Nanobody design against ferrous iron transport protein A

The target is ferrous iron transport protein A from an Anaerolineaceae bacterium: MQQELKPLSDLVNGTHALIHHFSGGKEFKNRLLVLGFTIGAEVVVWQNFGSGPIIIAVKDSHVALGRGEAKKVIAEVLNKR

The starting nanobody, numbered sequentially along its chain: QVQLVESGGGLVQPGGSLRLSCAASGFTVSTYNVAWFRQAPGKEREGVSWLRSDDGKTTYVDSVKDRFTISRHNANNTVYLQMNMLKPEDTAIYYCAAARVTRSGGIYPATNYWGQGTQVTVSS

All structures and effects on binding here are computed predictions, not measurements.

1. The first mutant has threonine in place of the binder's Gly106, in CDR3, whose backbone hydrogen-bonds to the target's Gly66 and Glu69. Is it predicted to bind more poorly than the reference, the best design so far and for now the starting one? Yes, far more poorly. No reliable pose emerges, perhaps because a branched side chain cannot fit where the two chains come so close.

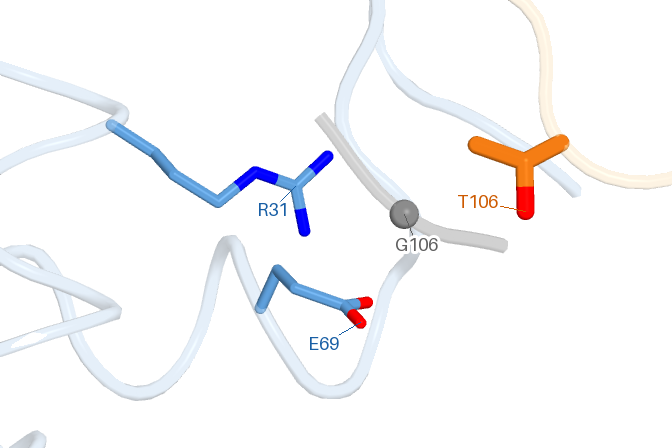
Threonine in place of Gly106, overlaid near the target's Arg31 and Glu69, with the old residue gray, the new one orange and the target blue. These views use one predicted model apiece and draw its polar contacts as dashes; the text goes by what most predictions agree on, which may be fewer bonds.

2. This mutant has glutamine in place of Lys57, which grazes the target's Phe49 from CDR2, and phenylalanine in place of Tyr108, which rests on the target's Ala64 and bonds to its backbone. Would a colleague be right to expect weaker binding? No, predicted binding is comparable, and the reference stays. Both new residues keep the old contacts, so the tyrosine hydroxyl seems dispensable. Elsewhere, the binder's Asn33 and Ile107 gain packing, while its Pro109 loses some.

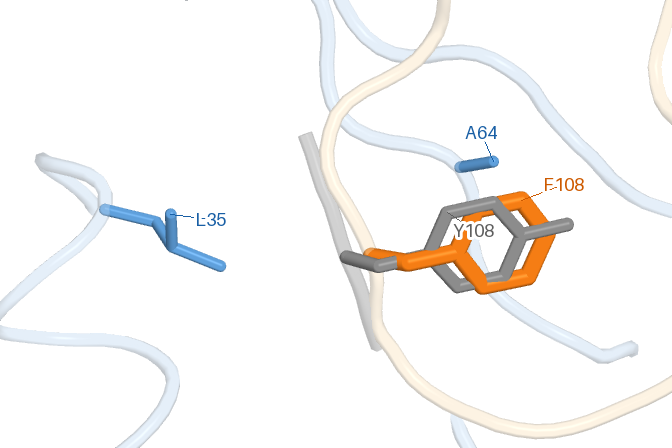
Phenylalanine in place of Tyr108, with the target's Leu35 and Ala64.

3. Leucine goes in place of Ala35, a CDR1 residue lying against the target's Trp46, and serine in place of Gly106, the backbone partner of the target's Gly66 and Glu69. Is this a better predicted binder than the reference? No, it is a far poorer one, with no dependable pose. The earlier threonine result casts suspicion on serine, but this pair alone cannot separate the swaps.

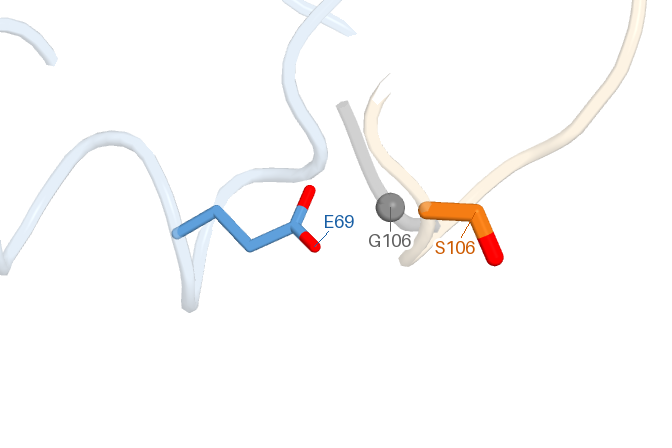
Serine in place of Gly106, with the target's Glu69.

4. Here the only swap is leucine in place of Ala35, beside the target's Trp46. Is the mutant predicted to be poorer than the reference? No, it is equivalent and is not kept. Leucine packs on Trp46 while the binder's Phe37 loses that contact, so one hydrophobic contact may simply replace another. This points to Ser106 as the trouble in the previous mutant.

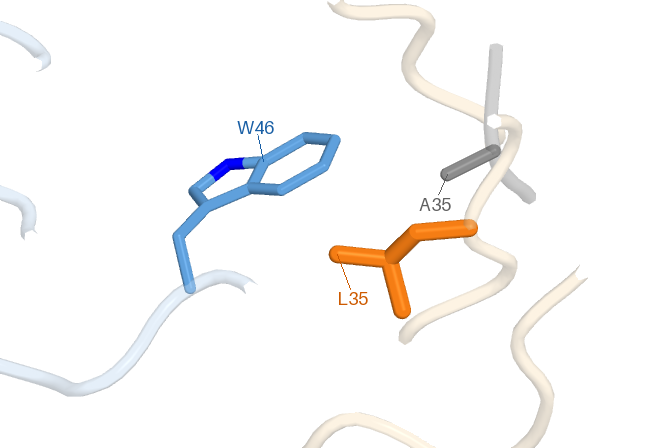
Leucine in place of Ala35, with the target's Trp46.

5. Serine goes in place of both Arg52 and Tyr108. The CDR2 arginine lies on the target's Phe49 and hydrogen-bonds to its Ser51 backbone, while the tyrosine covers the target's Ala64. Is it true that predicted binding weakens? Yes, it does, and the pose is uncertain. Both swaps remove a large packing surface, and either could be responsible.

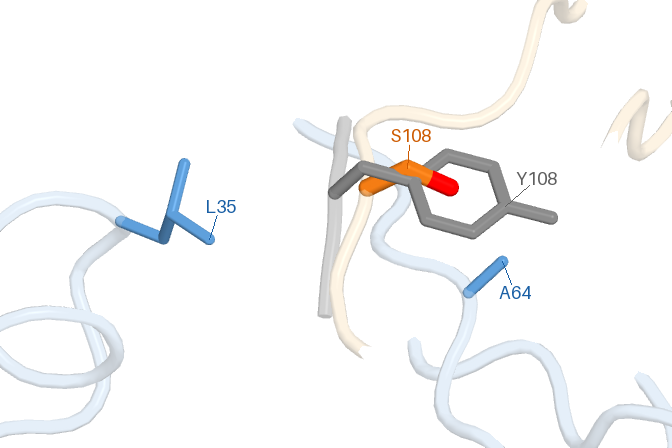
Serine in place of Tyr108, with the target's Leu35 and Ala64.

6. This mutant has histidine in place of Gly106, whose backbone meets the target's Gly66 and Glu69. Does it beat the reference in predicted binding? No, it is far poorer and cannot be placed with confidence. Small, branched and ring side chains have now all fared badly here, suggesting that the loop needs glycine's lack of bulk or its unusual backbone freedom.

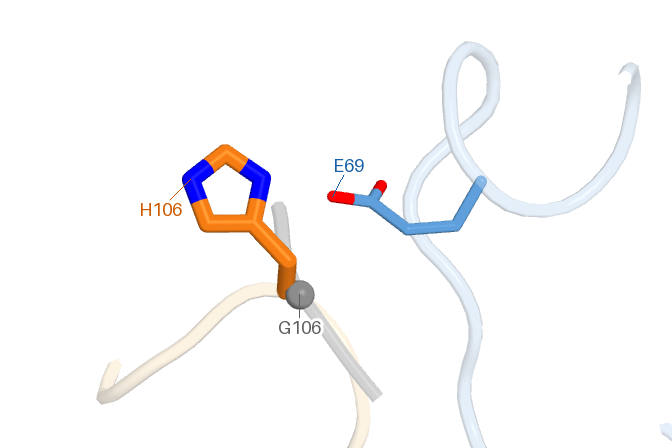
Histidine in place of Gly106, with the target's Glu69.

7. Serine goes in place of Leu51 and proline in place of Thr59, both CDR2 residues that only brush the target's Phe49. Is the mutant a poorer predicted binder? Yes, by a wide margin, and no trustworthy pose is found. Such faint contacts do not explain the drop. Losing a hydrophobic side chain, or putting proline into a likely strand, may disturb the nanobody's own fold.

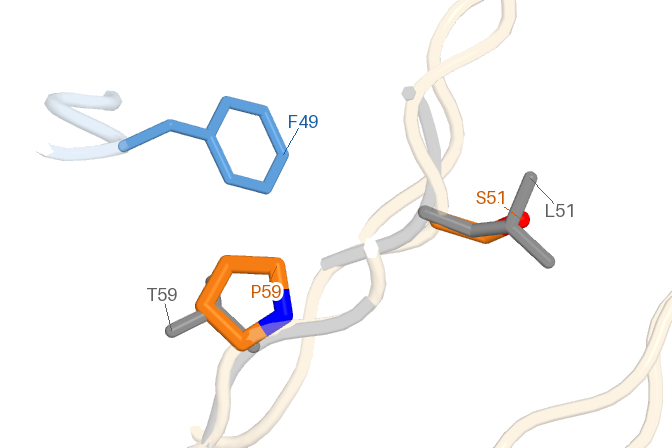
Proline in place of Thr59 and serine in place of Leu51, overlaid near the target's Phe49.

8. Leucine goes in place of Pro109, which sits in CDR3 against Leu35 on a target helix. Is a colleague right to expect poorer binding? Yes, the prediction is much poorer, with no settled pose. Leucine is also hydrophobic, so what matters is probably proline's compact ring or the way it constrains the loop.

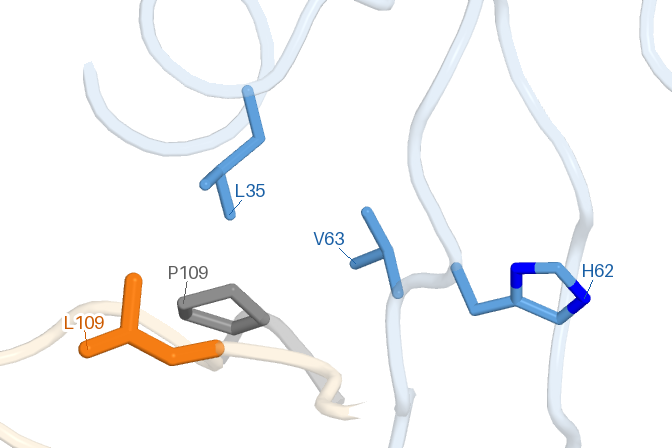
Leucine in place of Pro109, overlaid near the target's Leu35, His62 and Val63.

9. This mutant has threonine in place of Asn33, in CDR1, and arginine in place of Ser104, in CDR3. The asparagine just reaches the target's Gln47, and the serine skims its Pro53 and Gly66. Is this the better predicted binder? Yes, and it becomes the reference. Thr33 hydrogen-bonds to Gln47 and packs on the target's Trp46 and Phe49, while Arg104 stays peripheral and the binder's Asn112 loses its hydrogen bond to the target's His62. The contacts point toward threonine, though neither swap is tested alone.

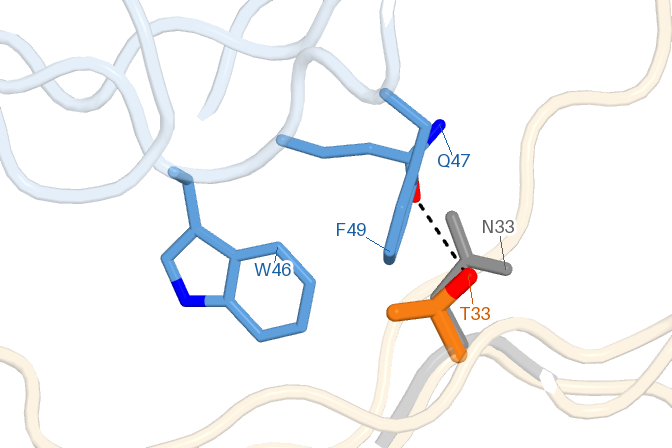
Threonine in place of Asn33, overlaid near the target's Trp46, Gln47 and Phe49.

10. Alanine goes in place of Ile107, which nestles against the target's helical Phe28, Leu32 and Glu69, and aspartate in place of Tyr108, which lies on the target's Ala64. Is predicted binding poorer than for the new reference? Yes, far poorer, with no convincing pose. Stripping away hydrophobic bulk and bringing a charge to a largely nonpolar patch could each do harm.

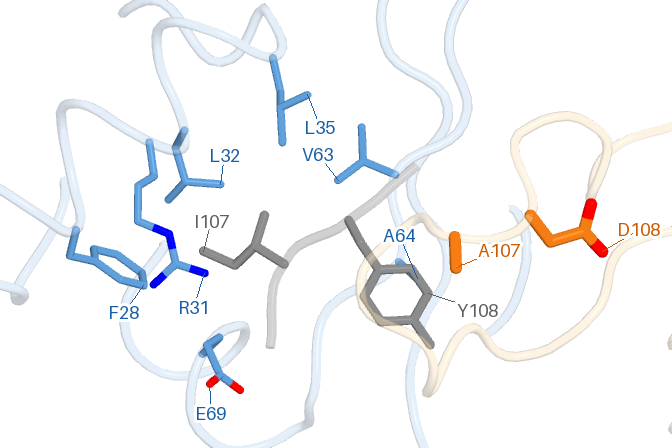
Alanine in place of Ile107 and aspartate in place of Tyr108, overlaid near the target's Phe28, Leu32, Ala64 and Glu69.

11. Serine goes in place of Ala98, at the fringe of the target's Trp46, and threonine in place of Ile107, which packs against the target's Phe28, Leu32 and Glu69. Is it true that this mutant is expected to bind more weakly? Yes, much more weakly, and its placement is unreliable. Threonine is branched like isoleucine but smaller and polar, which plausibly suits this patch poorly. A contribution from serine cannot be excluded.

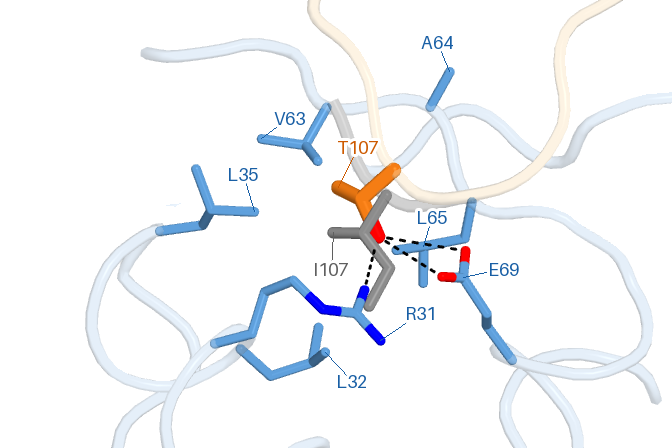
Threonine in place of Ile107, with the target's Arg31, Leu32, Leu35 and Glu69.

12. This mutant has tyrosine in place of Thr33, which contacts the target's Trp46, Gln47 and Phe49, and phenylalanine in place of Ile107, next to the target's Phe28, Leu32 and Glu69. Does it improve on the reference in predicted binding? No, it falls far below, without a credible pose. Either ring might crowd its site. Every mutant lacking Ile107 has fared badly, although each carries a second swap.

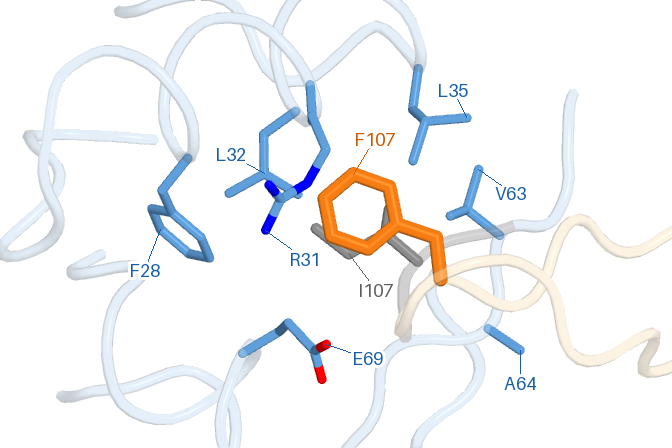
Phenylalanine in place of Ile107, with the target's Phe28, Arg31, Leu32 and Leu35.

13. Valine goes in place of Asn112, a CDR3 residue that leans on the target's His62 but no longer hydrogen-bonds to it. Is this a poorer predicted binder? No, it is a better one and becomes the reference. Val112 packs on both His62 and the target's Trp46, and a nonpolar side chain probably suits these rings better than an amide does. Other contacts shift too: the binder's Val101 and Ile107 gain packing and its Arg52 bonds to the target's Ser51 backbone, while its Ala97, Ala110 and Trp114 lose some packing.

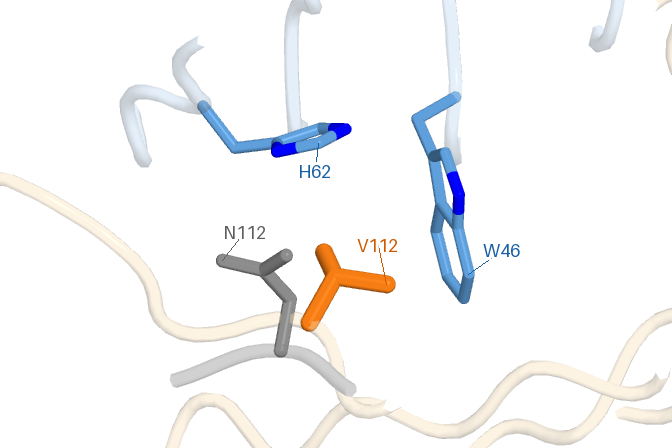
Valine in place of Asn112, with the target's Trp46 and His62.

14. Isoleucine goes in place of Thr59, which now hydrogen-bonds to the target's Asn13 and packs on its Phe49, and tryptophan in place of Ala98, at the edge of the target's Trp46. Would a colleague be right to predict a loss of binding? No, the two designs are comparable, and the reference stands. Ile59 keeps the packing without the hydrogen bond, which therefore seems inessential. Trp98 makes no consistent contact with the target.

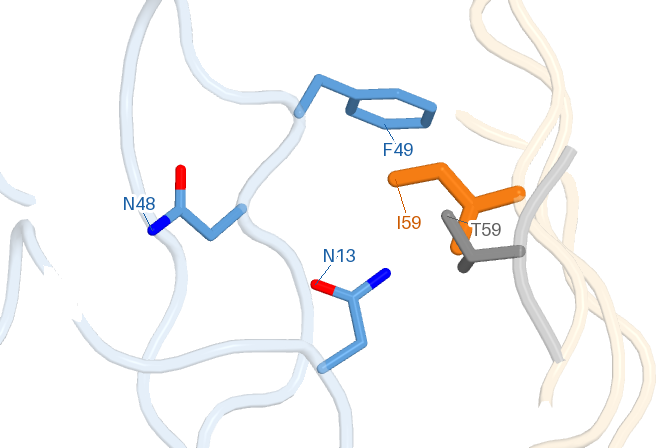
Isoleucine in place of Thr59, with the target's Asn13, Asn48 and Phe49.

15. Serine goes in place of Lys57, which now packs on the target's Phe49 and bonds to its backbone. Valine goes in place of Ala110, which lies on the target's His62 and pairs with it backbone to backbone. Is this mutant predicted to bind better? Yes, and both swaps enter the reference. Ser57 hardly reaches Phe49, whereas Val110 keeps the His62 contacts and adds packing on the target's Ala64, though the binder's Val101 and Ile107 give up their recent gains. Fuller coverage of this target strand may explain the improvement, but the swaps are not separated.

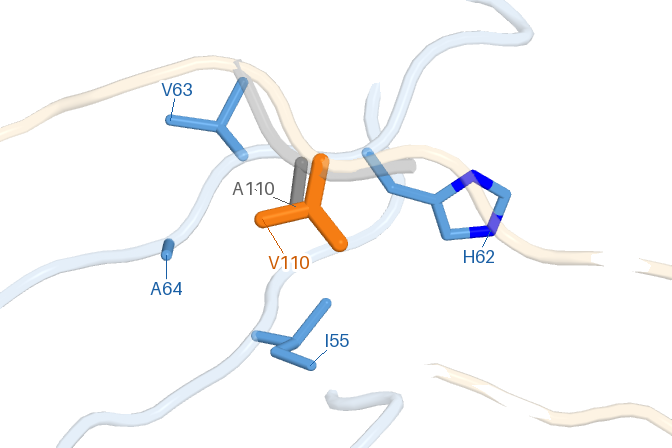
Valine in place of Ala110, with the target's Ile55, His62, Val63 and Ala64.

16. Aspartate goes in place of Arg52, which packs on the target's Phe49 and hydrogen-bonds to its Ser51, and glutamate in place of Arg104, loosely beside the target's Pro53 and Gly66. Is predicted binding poorer? No, it is equivalent, so the reference is unchanged. Asp52 still packs on Phe49 without bonding to Ser51, and Glu104 remains marginal. Neither positive charge appears necessary, which hints that losing Tyr108 is the larger problem in mutant 5.

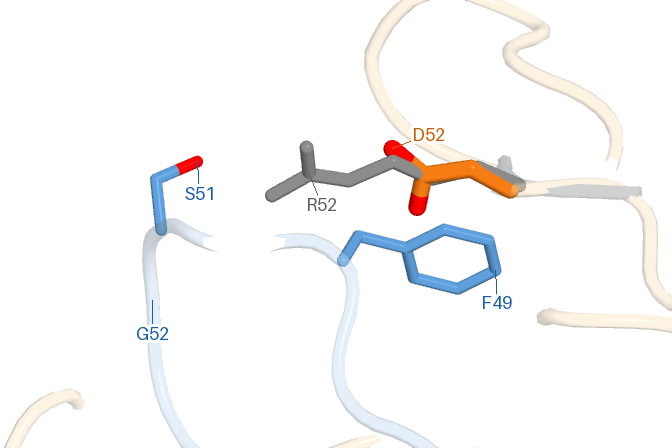
Aspartate in place of Arg52, with the target's Phe49, Ser51 and Gly52.

17. Aspartate goes in place of Thr33, which packs on the target's Trp46, Gln47 and Phe49 and hydrogen-bonds to Gln47. Is it true that predicted binding suffers? No, it is about the same, and threonine stays. Asp33 holds on to Gln47 but leaves both aromatic rings, while the binder's Ser57 and Ala97 pick up contacts with them. The shared hydrogen bond may matter more than threonine's packing, or these neighbors may compensate.

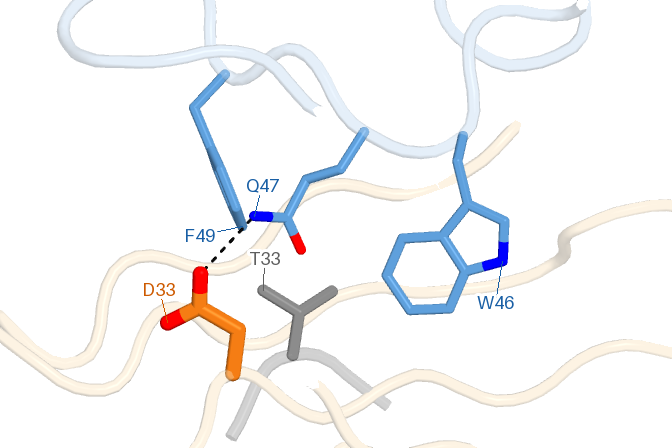
Aspartate in place of Thr33, with the target's Trp46, Gln47 and Phe49.

18. Tyrosine goes in place of Ser57, which lies just within reach of the target's Phe49. Is this a better predicted binder than the reference? No, they are on a par, and serine stays. Tyr57 packs on Phe49, but the binder's Arg52 loses its hydrogen bonds to the target's Ser51. The changes may cancel, or both may matter little.

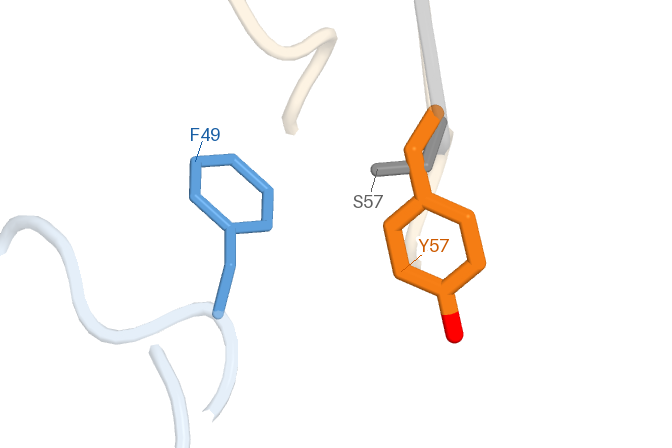
Tyrosine in place of Ser57, with the target's Phe49.

The best design is mutant 15, which differs from the start by Thr33, Ser57, Arg104, Val110 and Val112. It is predicted to bind far better than the starting nanobody, with a confidently modelled interface.

Its sequence is: QVQLVESGGGLVQPGGSLRLSCAASGFTVSTYTVAWFRQAPGKEREGVSWLRSDDGSTTYVDSVKDRFTISRHNANNTVYLQMNMLKPEDTAIYYCAAARVTRRGGIYPVTVYWGQGTQVTVSS

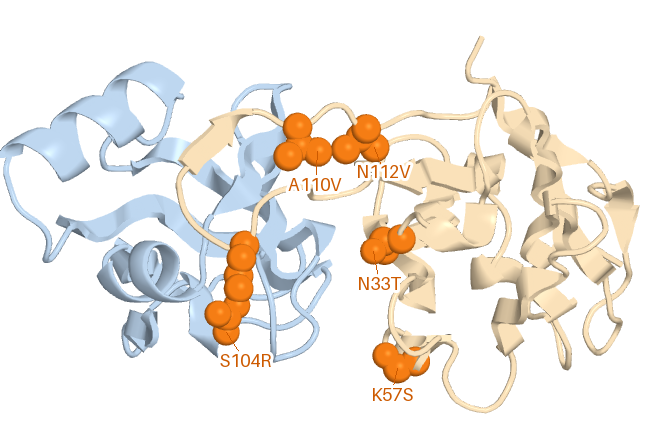
The whole final complex, with the target pale blue, the binder pale orange and the side chains that differ from the start as orange spheres.

For this target, the predictions favor a CDR3 that fits closely against the helices and the strand running from His62 to Ala64. On the binder, that means glycine at 106 for a close backbone approach, isoleucine at 107 against the target's Phe28 and Leu32, an aromatic ring at 108 over its Ala64, and proline at 109 against its Leu35. The evidence is firmest for Gly106 and Pro109, since positions 107 and 108 change only in paired swaps. Modest hydrophobic side chains are favored around the target's His62, Ala64 and Trp46: valine at 112 helps on its own, and valine at 110 belongs to an improved pair.

Near the target's Gln47, the predictions favor a small hydrogen-bonding residue at binder position 33, either threonine or aspartate. Binder positions 35, 52, 57, 98 and 104 look more tolerant, and added bulk at 35, 57 or 98 brings no evident gain. The changes to avoid are a side chain at 106, replacement of Ile107 or Pro109, a small polar residue at 108, and serine at 51 together with proline at 59.